# Fitting a helical minibinder to an aromatic patch on a universal stress protein

The site on this universal stress protein from Brucellaceae posed a problem of mixed chemistry. A helix studded with aromatic rings lay beside a largely greasy loop, with a glutamate and an arginine along the margins. A binder had to cover the nonpolar surface while accommodating those charges.

Target sequence: MYNHILITTDGSAHSAKSVDQGLKLAQKLSSKVTIVTVTAPYTISGLPGGWTDTQAFIDQYEEEWKNFAEKTLSEAKKRADELNVTVETLHTSNVSAADAILAASKKLGCDLIVMASHGRTGLKRMLLGSQTNEVINMSEVPVLVVR

Starting minibinder, 80 residues: SREKVIREVIRGLEILIERVEKGDVSAEVLERIKQELKKKMSEEAVEFYDGYAKLLLSMEDPQQAKMIKKAAKKMLEKLL

This is the structural model for those sequences.
Amino acid sequence: MYNHILITTDGSAHSAKSVDQGLKLAQKLSSKVTIVTVTAPYTISGLPGGWTDTQAFIDQYEEEWKNFAEKTLSEAKKRADELNVTVETLHTSNVSAADAILAASKKLGCDLIVMASHGRTGLKRMLLGSQTNEVINMSEVPVLVVR
Amino acid sequence: SREKVIREVIRGLEILIERVEKGDVSAEVLERIKQELKKKMSEEAVEFYDGYAKLLLSMEDPQQAKMIKKAAKKMLEKLL
């Protein structure tokens, strides 16, 4: 049961808890693990100030996100190594984190998604973040939500 | 000088990000900071601050704001 677990992270403290719980579950079940993070492409037209080439700025912006994603996934992999859980990591760019997560789950044949109740955005007083709520509503596999 | 203006722009971005990280970013706060910067910086640097302040006010994700600041700072530092 649960042969390939998809664990999501956005670098927040909430996602660190979900990564930890997902890895411990995979350890007990000897599951294959993919840890995914989704970053936002640049969609704002123009640049403030007009001091830099637009495409050069966009390239640097994507590089900063790539560096952030690499650090986020490296920290999760370090935790996996401490627990002796072999993992694959995945960084993808999408305006919708939920769409990217659902697509990755389907493409990789995951049978469980593990994610935090909230990410970097959204109102804490809401029961679930908007991306988590969308994943729950659209997922064809079980979703484990970590508080 | 051009180098002085670039350094002023970078300093303004640092101030903006410090406010974003504290969660203390209202249009009123950022406008007050703009008026203080007018006393100390070139008009070009103040205009750059104002454009980035308005962009950052439009964002919900503080991590995206940080990425924009880091990218802008690195591009500006290449001009030094």

All structures and binding changes described here were predictions of a computational model, and none was observed in an experiment.

At the start, the binder's fourth helix lay along target F57, Y61, W65 and F68. Its third helix met the target loop carrying I44, P48 and W51, and D61, in the binder's connecting loop, paired with target R120. Each mutant was made from, and compared with, the current lead, meaning the best design up to that point. All swaps were in the binder.

## S42P/Q63M/Q64E

S42P/Q63M/Q64E was predicted to be harmless, but offered no gain and was not kept. Methionine at 63 retained the glutamine's neighbours, target W65, F68 and R120. Q64E gave up a hydrogen bond to target Y61 and leaned on W65 instead, while binder position 42 stayed out of contact. New packing elsewhere, including binder Y52 against target F57, may have offset the lost bond.

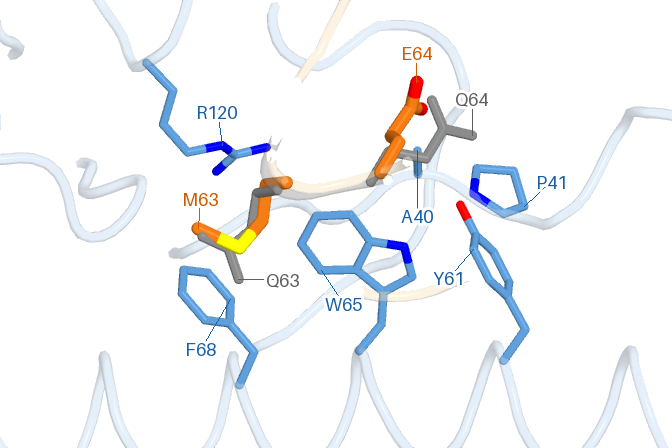
Q63M and Q64E near target Y61, W65, F68 and R120, with old side chains in gray, new ones in orange and target residues in blue. Here and below, any dashes link polar atoms that lie close in one sampled model; the text goes by what most predictions agree on, which may be fewer bonds.

## R2K/D61G/Q63E

The model predicted that R2K/D61G/Q63E would destabilize the complex. Glycine at 61 had no side chain to form the salt bridge with target R120 or rest against T121, a likely source of the loss. Binder E63 no longer reached target F68, and R2K removed a glancing contact with target W51.

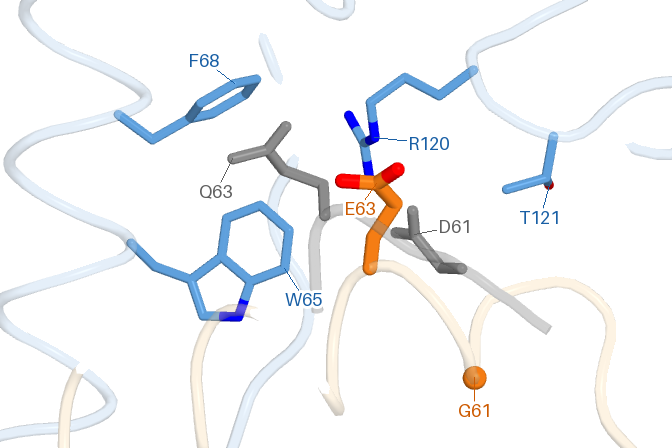
Q63E and D61G beside target W65, F68, R120 and T121.

## D61Q/K78E

D61Q/K78E was predicted to be harmful. The neutral glutamine lost the pairing with target R120 and only grazed A40 and V95, which suggested that polarity could not substitute for charge. K78E removed just a faint touch on target Q60, though its charge reversal may also have mattered.

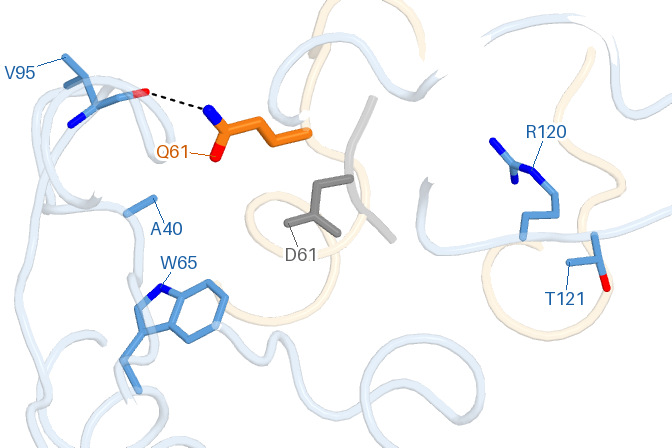
D61Q with target A40, V95, R120 and T121.

## Y52W/D61V/Q63F

Y52W/D61V/Q63F was predicted to destabilize the complex severely. The binder could not be placed reliably, so there were no new contacts to interpret. Losing the acid that faced target R120 while enlarging two interface side chains may have been more than the fit could absorb.

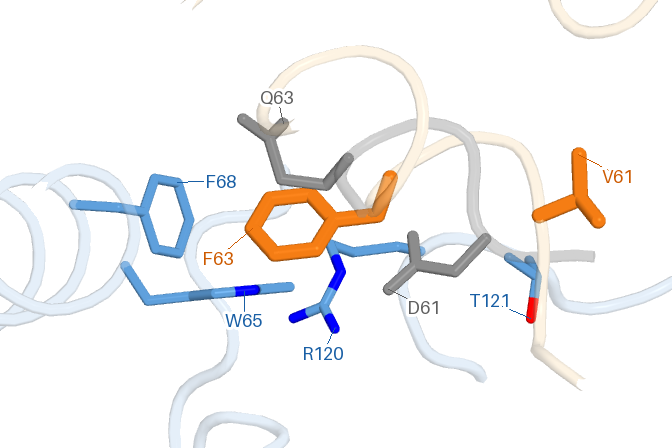
Q63F and D61V with target W65, F68, R120 and T121.

## Q63H/K70R

In the prediction, Q63H/K70R was harmful. Histidine kept the glutamine's contacts with target F68 and R120 but lost W65, while arginine at 70 lay against target E64 as lysine had. The rigid ring may have fitted less well than a flexible chain, but either swap could have been responsible.

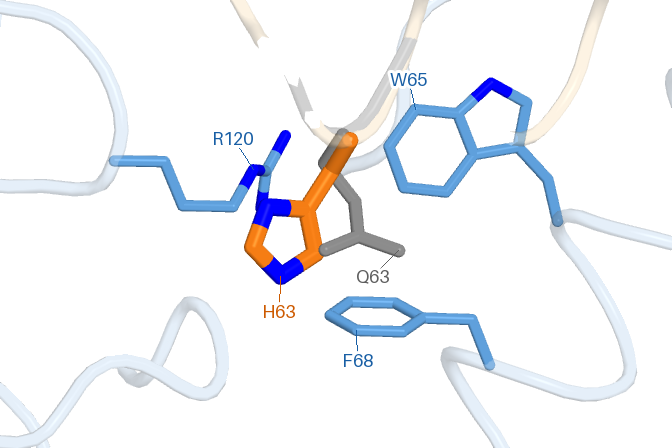
Q63H beside target W65, F68 and R120.

## V5I/K70M

V5I/K70M left predicted stability about where it was, and the starting design remained the current lead. Isoleucine took over valine's contact with target W51. Methionine still lay against target E64, suggesting that a positive charge at binder position 70 was dispensable here.

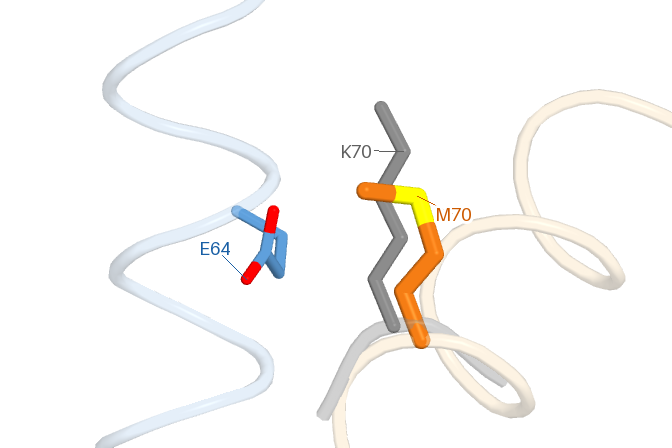
K70M next to target E64.

## F48M/Y52V/K74E

F48M/Y52V/K74E was predicted to be harmless overall and was not carried forward. K74E replaced a salt bridge to target E64 with a close approach of like charges. Gains elsewhere may have compensated: binder M48 added a backbone hydrogen bond to target W51, V52 reached the same tryptophan, and binder K78 hydrogen-bonded to target Q60.

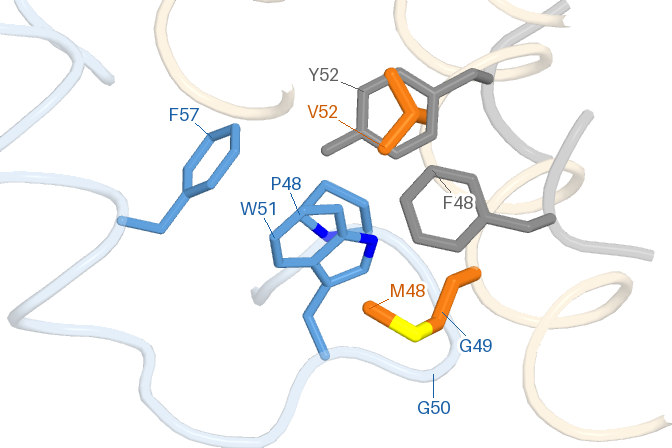
F48M and Y52V with target P48, G49, G50, W51 and F57.

## V25F/Q63M/L79E

V25F/Q63M/L79E was predicted to stabilize the complex greatly and became the current lead. Methionine at 63 touched target W65 and R120, though no longer F68, and neither binder F25 nor E79 made a lasting contact. Elsewhere, binder Y52 gained a hydrogen bond to the backbone of target P48, while binder L55 and Q64 reached target L47 and A40, respectively. Methionine generally suits an aromatic surface, but Q63M had already appeared in a neutral mutant, so the gain could only be assigned to the combination.

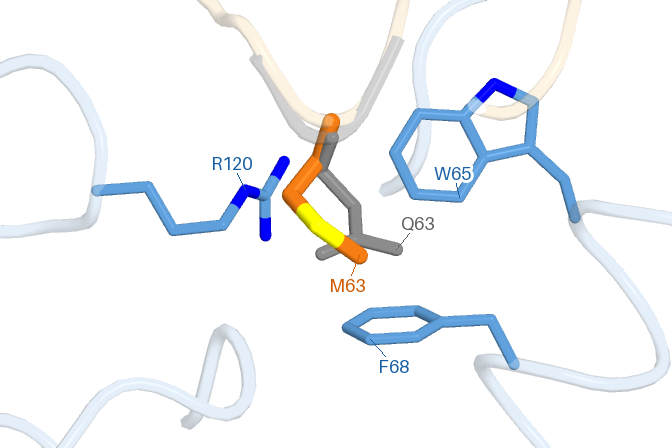
Q63M with target W65, F68 and R120.

## I68W/K74N

I68W/K74N was predicted to be very harmful. Tryptophan touched target F57 as well as Y61, but binder Y52 and Q64 lost their hydrogen bonds to the target, as if the large ring had disturbed the seating. Asparagine at 74 also lost the salt bridge to target E64, although the mutant containing K74E had tolerated that loss.

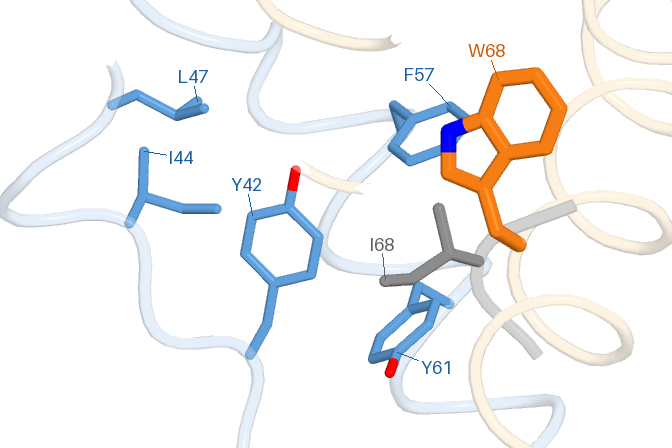
I68W among target Y42, I44, L47, F57 and Y61.

## E60Q/K70R

The prediction for E60Q/K70R was a strongly destabilized complex. Binder position 60 only brushed target T121, before and after. Arginine stayed against target E64 without the salt bridge that lysine made in the current lead, and the binder's third helix lost contacts with target L47 and its hydrogen bond to P48. Both mutants containing K70R had thus fared poorly, but neither isolated it.

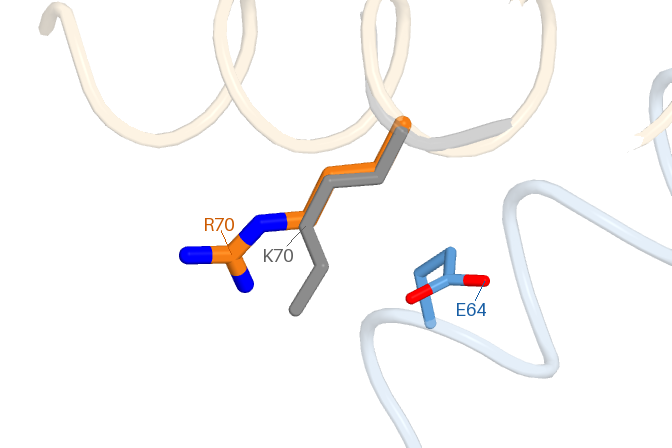
K70R next to target E64.

## M63Q/M75E

M63Q/M75E was predicted to destabilize the complex sharply. Binder M75 had lain against target W51, A56 and F57. Glutamate lost W51 and put a charge against nonpolar groups, where shedding water was probably costly. The restored glutamine at 63 regained target F68, and its share in the outcome could not be separated.

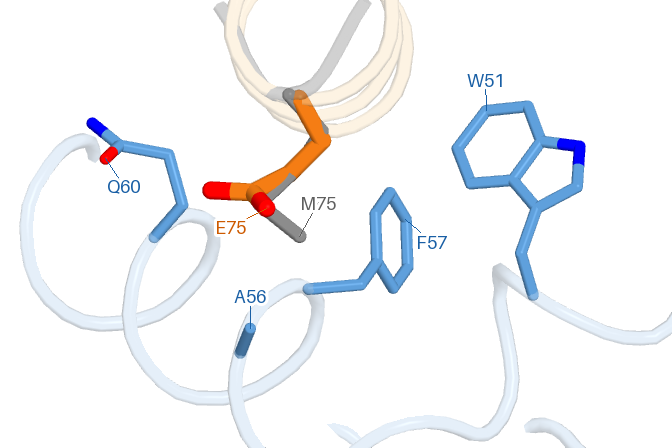
M75E with target W51, A56, F57 and Q60.

## V9K/M75L

V9K/M75L was predicted to be helpful and took over as the current lead. Leucine kept target W51 and F57 and traded A56 for Q60, consistent with a patch that accepted more than one hydrophobic shape. Binder I68 and A72 also reached target F57, and binder Y52 hydrogen-bonded to target W51, although contacts with target L47 lapsed. Binder K9 stayed off the interface, so any contribution was presumably indirect.

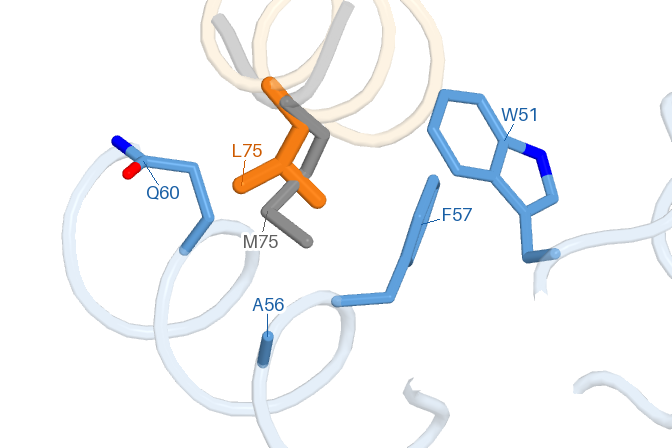
M75L beside target W51, A56, F57 and Q60.

## K69F/L75M

With K69F/L75M, the complex was predicted to be stabilized further, and this mutant became the current lead. Methionine returned to target W51, A56 and F57, while binder position 69 had no persistent target contact in either form. The binder's third helix gained packing against target I44, L47 and P48 but gave up contacts with G49 and W51. Since L75M merely undid an earlier swap, the net gain across these two mutants pointed to V9K and K69F, perhaps acting through the binder's own fold.

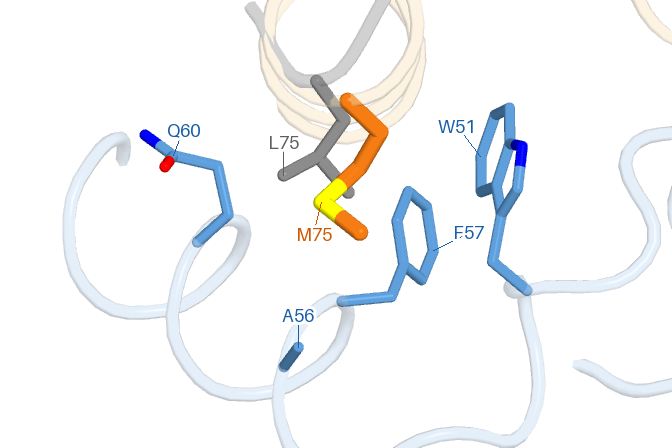
L75M with target W51, A56, F57 and Q60.

## I68L/L76R/E79P

I68L/L76R/E79P was predicted to be harmful. Leucine added target I44, L47 and F57 to isoleucine's partners, Y42 and Y61. However, L76R set a charged side chain against target W51, and E79P removed a hydrogen bond that the glutamate had by then formed with that ring. Proline may also have frayed the end of the binder's helix.

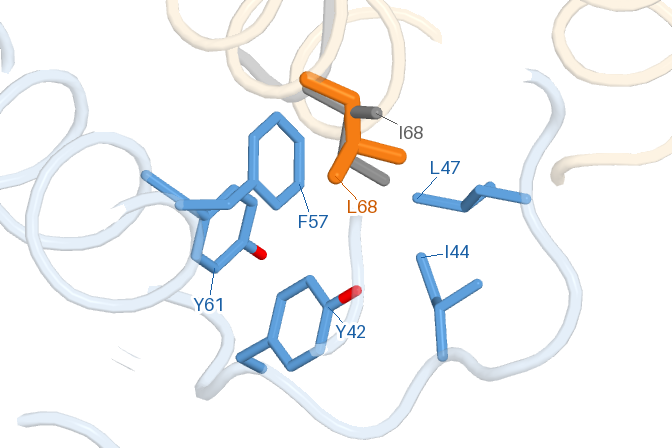
I68L among target Y42, I44, L47, F57 and Y61.

## L55Y/M63E

The model rated L55Y/M63E as harmless, and the current lead stayed as it was. Tyrosine covered target I44 and L47 as leucine had, and glutamate kept methionine's contacts with target W65, F68 and R120. The nearby arginine may have made an acid acceptable at 63, which cast further suspicion on D61G in the earlier mutant containing Q63E.

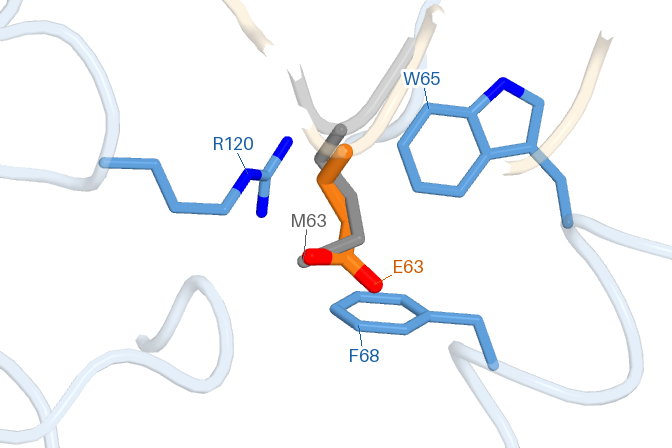
M63E beside target W65, F68 and R120.

## I68F/A71W/K74N

I68F/A71W/K74N was predicted to be severely harmful, and no trustworthy arrangement of the complex emerged. Binder A71 had sat closely against target F57, Q60 and Y61, probably leaving no room for tryptophan. Added bulk at 68 and removal of the lysine that paired with target E64 could have compounded the problem.

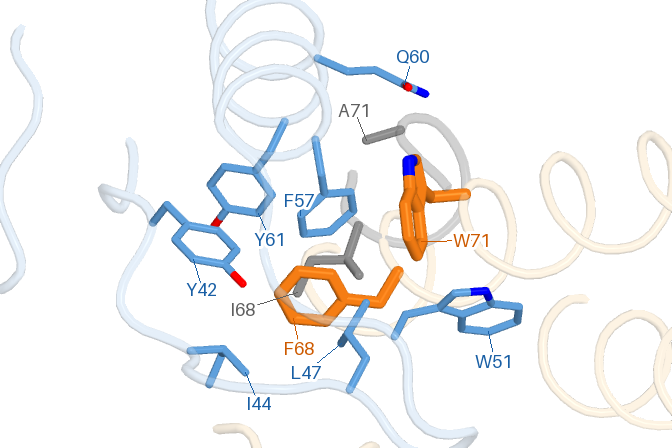
I68F and A71W with target Y42, W51, F57, Q60 and Y61.

## D61N/M67N

A large destabilization was predicted for D61N/M67N. Asparagine at 61 kept roughly the shape of aspartate but lost its charge and the salt bridge to target R120. Binder M67 had spanned target Y61, E64, W65 and F68, whereas the shorter, polar asparagine reached only E64 and W65. Either loss, or both, could have explained the result.

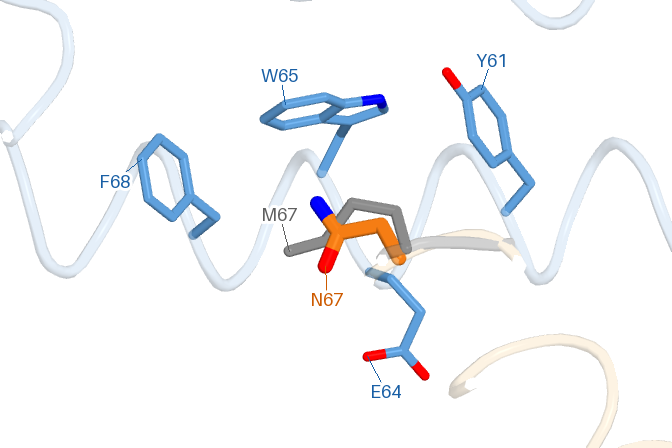
M67N with target Y61, E64, W65 and F68.

## E60T/D61Y/M67N

E60T/D61Y/M67N was predicted to destabilize the complex greatly. Threonine at 60 lost touch with target T121, and the new tyrosine left target R120 to skim S130 and Q131. Binder M63 lost the arginine too, so the binder appeared to have released that target loop. Asparagine at 67 kept target Y61 this time but again missed F68.

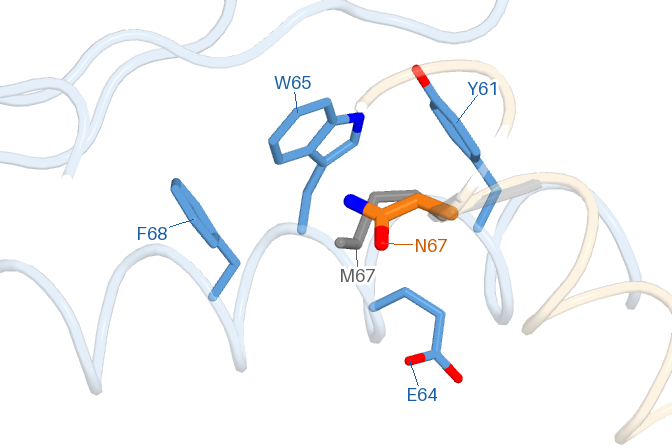
M67N beside target Y61, E64, W65 and F68.

## V9K/V25F/Q63M/K69F/L79E

The best design overall came from the K69F/L75M mutant and differed from the start by V9K/V25F/Q63M/K69F/L79E. Its complex was predicted to be far more stable than the original, with a confidently modelled interface. Of the changed residues, only M63 and E79 held steady contact with the target, so direct contacts explained the gain only in part.

Final sequence: SREKVIREKIRGLEILIERVEKGDFSAEVLERIKQELKKKMSEEAVEFYDGYAKLLLSMEDPMQAKMIFKAAKKMLEKEL

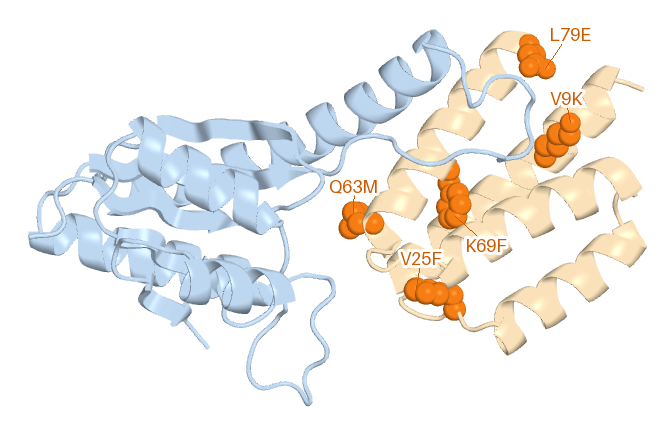
The whole final complex, with the target in pale blue, the binder in pale orange and side chains that differ from the start as orange spheres.

## What this target wanted from a binder

The predictions favored a closely fitting, nonpolar face on the binder's fourth helix: a long methionine at 67 across target Y61, W65 and F68, isoleucine at 68 against target Y42 and Y61, a small alanine at 71, and methionine or leucine at 75 beside target W51 and F57. Binder F48, Y52 and L55 covered the greasy target loop and tolerated some other hydrophobic side chains.

Around that core, they favored aspartate at binder position 61 opposite target R120. Every mutant that replaced it fared worse, although each carried other swaps. The best design also had hydrogen bonds from binder Y52, Q64 and E79 to the target's P48 backbone, Y61 and W51, respectively. Binder position 63 accepted methionine or glutamate, and the lysines at 70 and 74 suited target E64 without being indispensable.

With the caution that no swap was tried alone, the predictions argued against removing the acid at binder position 61, putting large aromatics at 68 or 71, or placing a short polar residue at 67, an acid at 75 or arginine at 70.